# Sequence changes in a nanobody against a ubiquitin-like domain-containing protein

The target was a ubiquitin-like domain-containing protein from Nepetoideae, possibly a single domain of it.

Target sequence: MEGRATTSGKSRLDQPLQHKTVVAIKSQDGDTAYYRVEREKKIGVLLSIYCKGRNIKKSDVTFIHDGVRIQPTKTFIQLGIKDGDEIDAMVHQNGGGYLC

Starting nanobody (VHH), numbered sequentially: QVQLVESGGGSVQAGGSLRLSCAASGNTSSLYIMGWFRQGPGKEREGVASINLDYDIEYYTDSVKGRFTISQDNAKNTIYLQMNSLKPEDTAMYFCAGGDGPGFLSRRAENFAYWGRGTQVTVSS

All structures and effects on binding were computed, and are presumably reasonable estimates rather than measurements.

## 1. L53->W

The binder change L53->W was flagged for a possible loss of predicted affinity. In CDR2, L53 had made no stable target contact, yet with tryptophan the binder could not be placed reliably. No lost contact explained this, although the bulky ring may have been hard to accommodate.

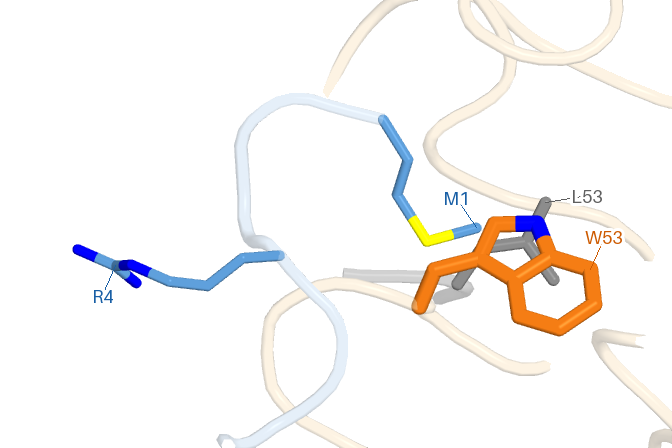
L53->W near target M1 and R4, with the old side chain gray, the new one orange and target residues blue. These views use one predicted model apiece and draw its polar contacts as dashes; the text counts only contacts that most of the models share.

## 2. Y59->P

Carrying Y59->P, the binder was predicted to bind far worse than the parent sequence. The CDR2 tyrosine had rested against target A33 and Y35, and the mutant had no dependable binding mode. Proline removed the ring and probably distorted the backbone beside binder Y60, which hydrogen-bonded to the backbone of target Y34.

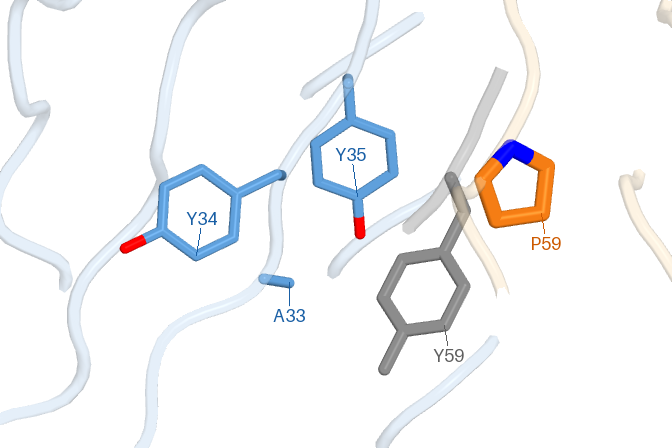
Y59->P with target A33, Y34 and Y35.

## 3. I57->F

In the I57->F mutant, modelled binding was much weaker than in the parent sequence. I57 of CDR2 had nestled among the hydrophobic target residues Y35, V37 and L46. Phenylalanine left the complex poorly defined, perhaps because its larger, rigid ring did not fit there.

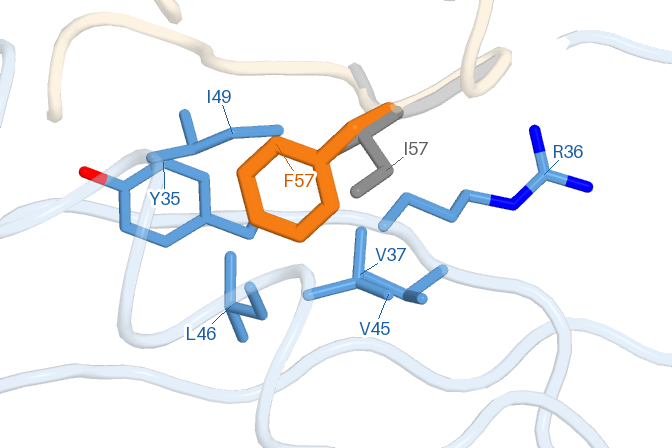
I57->F, overlaid on the parent pose, with target Y35, V37 and L46.

## 4. I57->M

The I57->M mutant showed greatly reduced predicted binding, and no trustworthy complex emerged. Methionine is hydrophobic but unbranched and flexible, suggesting that target Y35, V37 and L46 needed the shape of isoleucine as well as its nonpolar character.

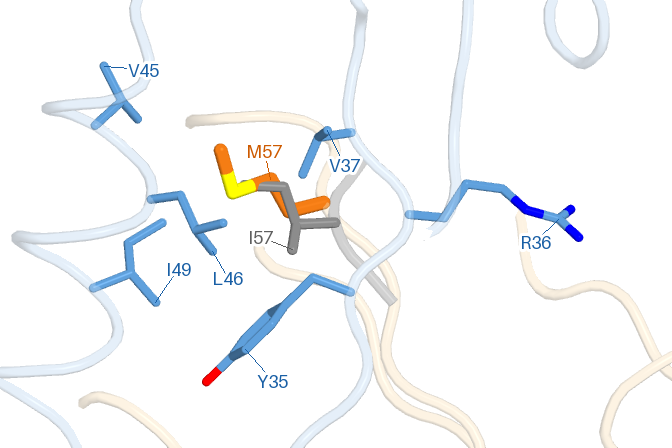
I57->M with target Y35, V37 and L46.

## 5. G103->I

Given G103->I, binding was expected to diminish. This CDR3 glycine had only grazed target I49 and K52, and with isoleucine the binder's placement became uncertain. Such marginal contacts explained little, but a branched residue may have restricted the loop's conformation.

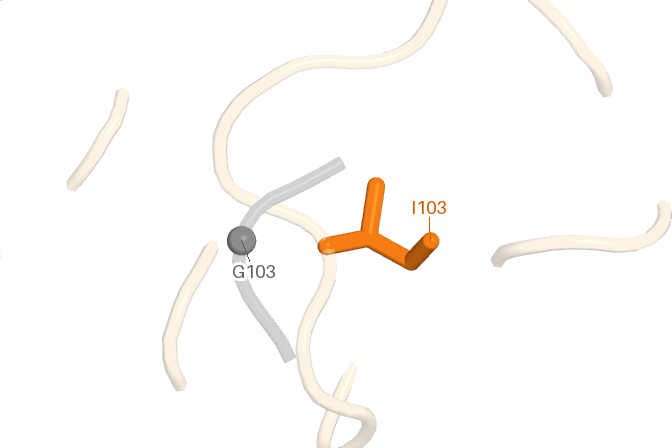
G103->I, with no target residue close enough to draw.

## 6. L105->R

As for L105->R, the binder ended up with far worse predicted binding. The CDR3 leucine had lain against target Y35 and I49, whereas arginine gave no reliable arrangement. Placing a long, charged side chain on this nonpolar surface was probably costly.

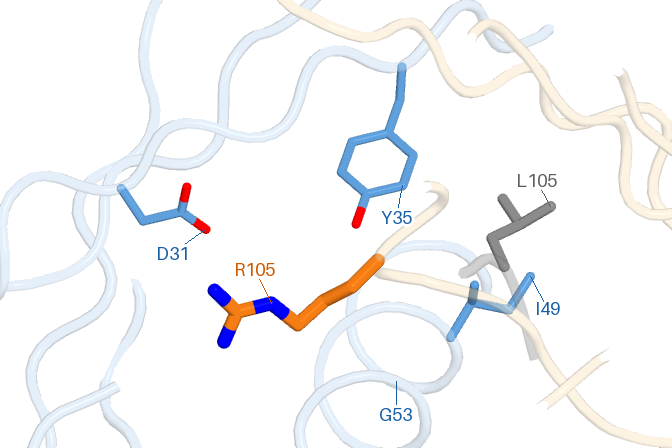
L105->R, overlaid on the parent pose, with target D31, Y35, I49 and G53.

## 7. D56->Q and Y59->F

The pair D56->Q and Y59->F registered as roughly neutral for predicted affinity and was not retained. Binder D56 had formed a salt bridge with target K20 while lying near the like charge of target E38. Glutamine only brushed target K20 and R36, so the lost attraction and relieved repulsion may have cancelled. Binder F59 still covered target A33 and Y35, suggesting that the ring mattered more than the hydroxyl.

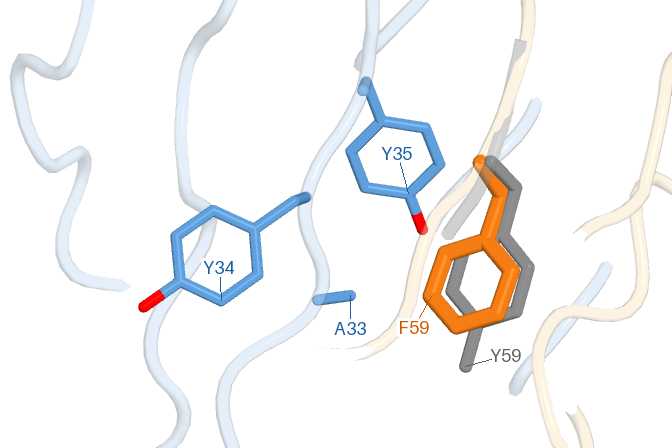
Y59->F with target A33, Y34 and Y35.

## 8. L53->M and D54->F

Carrying L53->M and D54->F, the binder was predicted to bind much like the parent sequence. Neither CDR2 position engaged the target consistently before or after, so the added hydrophobic surface apparently found no partner. The starting design remained the parent sequence.

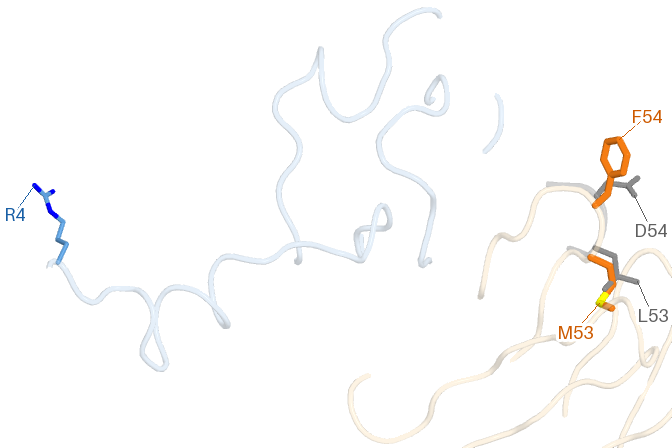
L53->M and D54->F with target R4.

## 9. D54->N, Y55->F and I57->R

In the mutant combining D54->N, Y55->F and I57->R, computed binding was much weaker, and the pose was unreliable. Binder D54 had lacked stable contacts, Y55 had leaned on target V45 and I49, and I57 had met target Y35, V37 and L46. Arginine on that hydrophobic patch was a plausible cause, though its effect was not isolated.

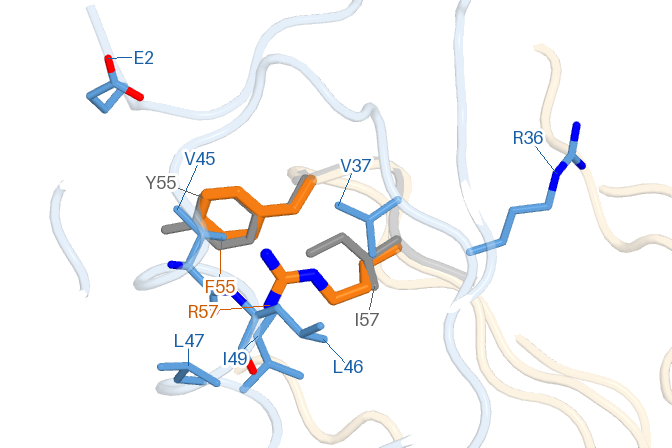
Y55->F and I57->R, overlaid on the parent pose, with target V37, V45, L46 and I49.

## 10. S106->T and A109->I

The mutant with S106->T and A109->I showed improved predicted binding and became the parent sequence. Neither CDR3 position held a persistent target contact before or after, so the contacts did not explain the gain. One or both branched side chains may have steadied the loop.

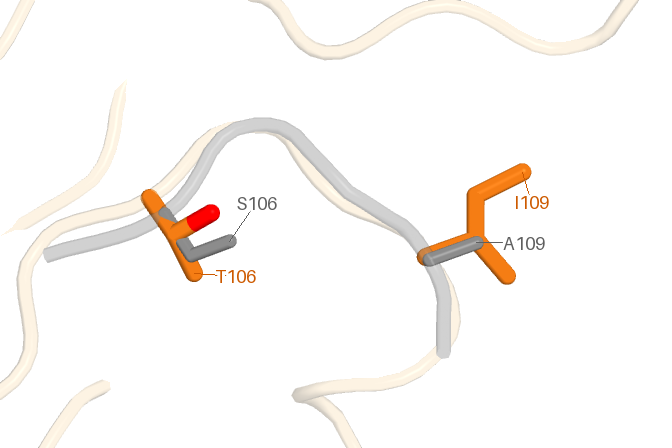
S106->T and A109->I, with no target residue near enough to show.

## 11. I57->E, E58->D and L105->Y

Given I57->E, E58->D and L105->Y, binding was expected to fall sharply, and no convincing complex formed. Binder I57 had contacted target Y35 and V37, and binder L105 target Y35 and I49. Binder E58 had made salt bridges with target K20 and R36 and paired with the R36 backbone. A charge on the hydrophobic patch, a shorter acid and a bulkier ring could each have contributed.

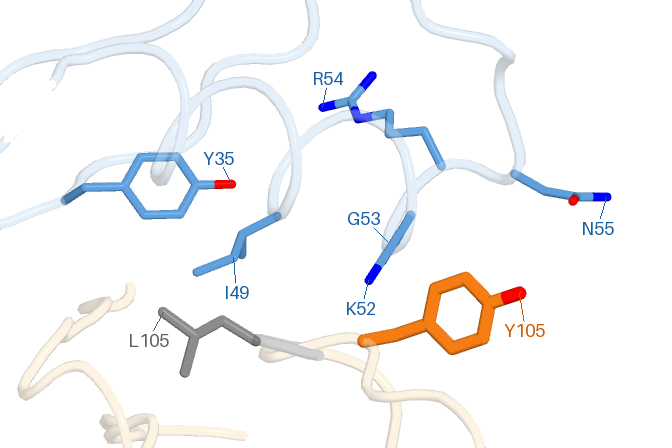
L105->Y, overlaid on the parent pose, with target Y35, I49 and G53.

## 12. Y55->H

As for Y55->H, the binder ended up with far better predicted binding, and the change was carried forward. The CDR2 tyrosine had rested on target V45 and I49. Histidine kept the V45 contact and added a backbone hydrogen bond with target K41, against which binder I57 now also settled. The smaller, polar ring may have let the loop seat more closely.

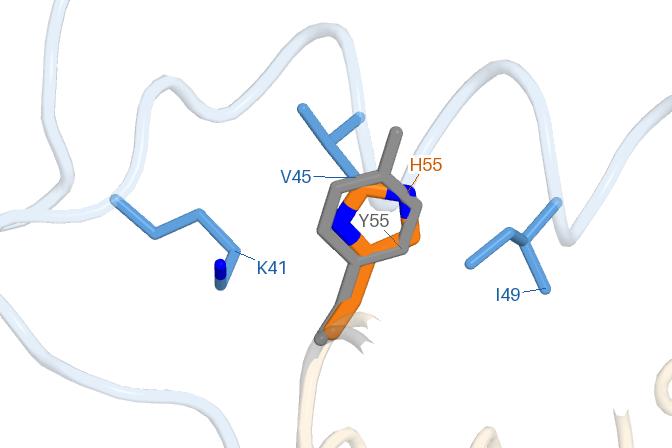
Y55->H, with the old binder overlaid on the new pose, beside target K41, V45 and I49.

## 13. D56->N, Y59->P and R108->H

The combination of D56->N, Y59->P and R108->H was flagged for a large predicted affinity loss, with no dependable pose. Binder D56 had held target K20 through a salt bridge and a backbone hydrogen bond, Y59 had covered target A33 and Y35, and R108 of CDR3 had skimmed target G53. Proline had been damaging alone and could have sufficed here, masking any effect of the other changes.

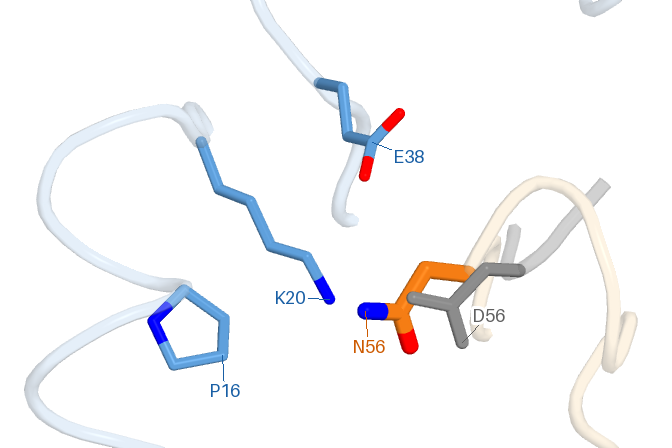
D56->N with target P16, K20 and E38.

## 14. H55->Y, D100->T and F104->L

Carrying H55->Y, D100->T and F104->L, the binder was predicted to bind far worse than the parent sequence. The restored tyrosine touched target V45 but lost the hydrogen bond with target K41. In CDR3, position 100 still had no stable contact, and L104 lay against target K52, whereas F104 had grazed target I49. The pose moved, and binder R107 came near the like charge of target R54. Undoing the favorable histidine probably contributed, although the other changes could not be excluded.

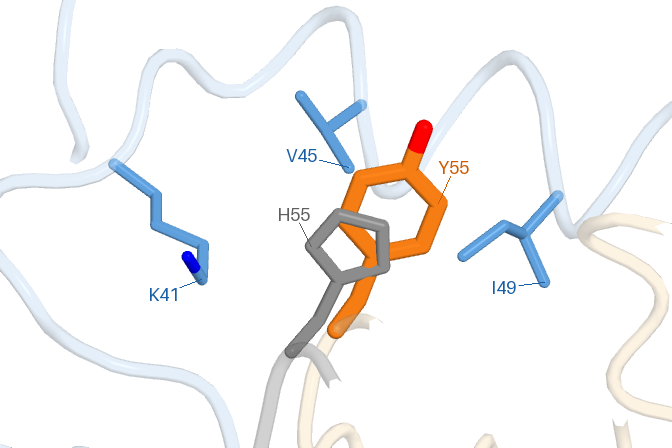
H55->Y with target K41, V45 and I49.

## 15. I33->M, D56->N and F104->I

In the mutant combining I33->M, D56->N and F104->I, modelled binding was stronger, and all three changes entered the parent sequence. Binder N56 gave up the salt bridge with target K20, kept the backbone hydrogen bond there, and replaced a likely repulsion from target E38 with a hydrogen bond. Position 33 in CDR1 had no lasting contact before or after, and position 104 lost its faint touch on target I49.

The binder also shifted: its N52 met target I49, its R108 hydrogen-bonded to the backbone of target G53, and its R107 lost a salt bridge with target D31. A neutral amide beside target E38 offered a reasonable explanation, but no single change could be credited.

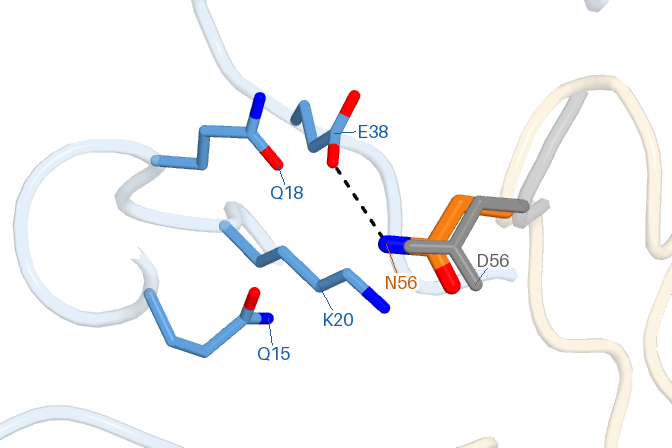
D56->N with target Q15, Q18, K20 and E38.

## 16. R108->Y

The R108->Y mutant showed essentially unchanged predicted binding and was not kept. The CDR3 residue traded its hydrogen bond with the target G53 backbone for packing against target C100, while binder R107 approached the positive target R54. These gains and losses may have balanced.

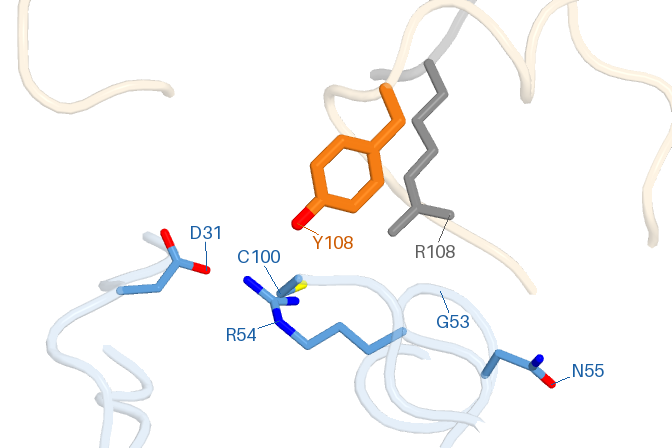
R108->Y with target G53, R54 and C100.

## 17. Y59->W and R108->L

Given Y59->W and R108->L, weaker binding was expected. Binder Y59 had covered target A33 and Y35 and, in this parent sequence, hydrogen-bonded to target R54; tryptophan retained only the Y35 contact. Binder L108 scarcely reached target G53 and lacked arginine's hydrogen bond. Losses at either position could have been responsible.

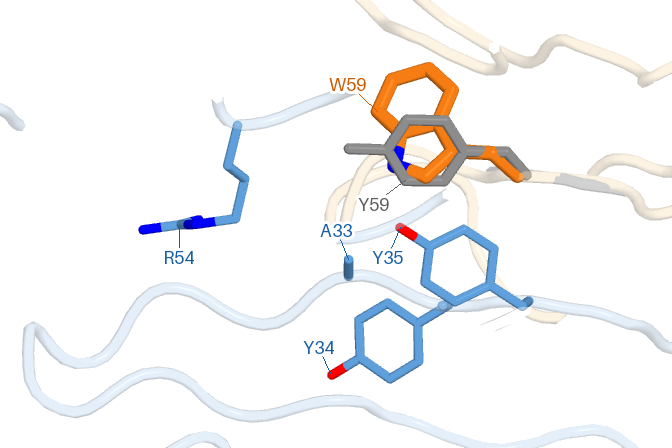
Y59->W with target A33, Y34, Y35 and R54.

## 18. N52->G, N56->M and I57->T

With N52->G, N56->M and I57->T, the binder ended up with far worse predicted binding and an uncertain placement. In CDR2, N52 had touched target I49, N56 had hydrogen-bonded with target K20 and E38, and I57 had fitted against target V37 and L46. Removing a side chain, replacing an amide and shrinking a hydrophobic anchor may all have weakened the interface.

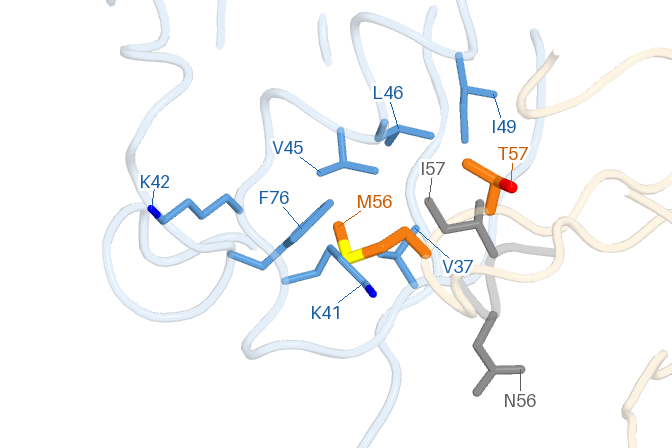
N56->M and I57->T, overlaid on the parent pose, with target V37, K41, V45 and L46.

## 19. N52->V and E58->A

The pair N52->V and E58->A was flagged for a large loss of computed affinity and gave no reliable complex. Valine replaced the binder asparagine that had met target I49. Alanine could not reproduce the packing and salt bridges of binder E58 with target K20 and R36, a plausible cause that was not tested alone.

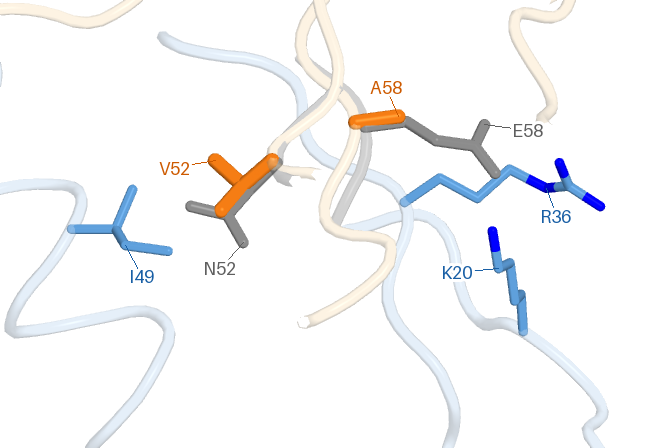
N52->V and E58->A, overlaid on the parent pose, with target K20, R36 and I49.

## Final design and target preferences

Mutant 15 was the best design, with a confidently modelled interface and far better predicted binding than the start. It carried I33->M, Y55->H, D56->N, F104->I, S106->T and A109->I.

Final sequence: QVQLVESGGGSVQAGGSLRLSCAASGNTSSLYMMGWFRQGPGKEREGVASINLDHNIEYYTDSVKGRFTISQDNAKNTIYLQMNSLKPEDTAMYFCAGGDGPGILTRRIENFAYWGRGTQVTVSS

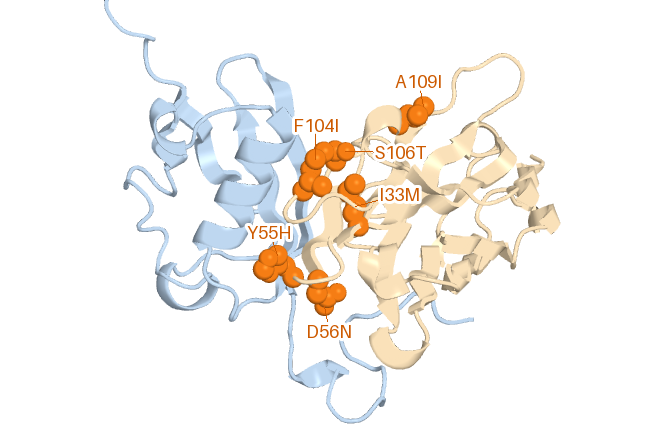
The whole final complex, with the target pale blue, the binder pale orange and side chains differing from the start as orange spheres.

The predictions favored an interface built on CDR2 and the adjoining framework. Binder E58 and Y60 paired backbone to backbone with the target strand at R36 and Y34, while binder D62 and K65 also engaged target Y34. The preferred hydrophobic anchors were isoleucine at 57 against target V37 and L46, leucine at 105 against target Y35 and I49, and tyrosine, or possibly phenylalanine, at 59 over target A33 and Y35.

Around these anchors, the predictions favored glutamate at 58 for target K20 and R36, histidine at 55 beside target K41 and V45, and, less certainly, asparagine at 56 next to target E38. In CDR3, T106 and I109 helped as a pair, and position 108 accepted arginine or tyrosine. The predictions argued against proline at 59, arginine at 105, tryptophan at 53, isoleucine at 103 and even hydrophobic replacements for I57. Shortening E58 also appeared unfavorable, though it was only tried alongside other changes.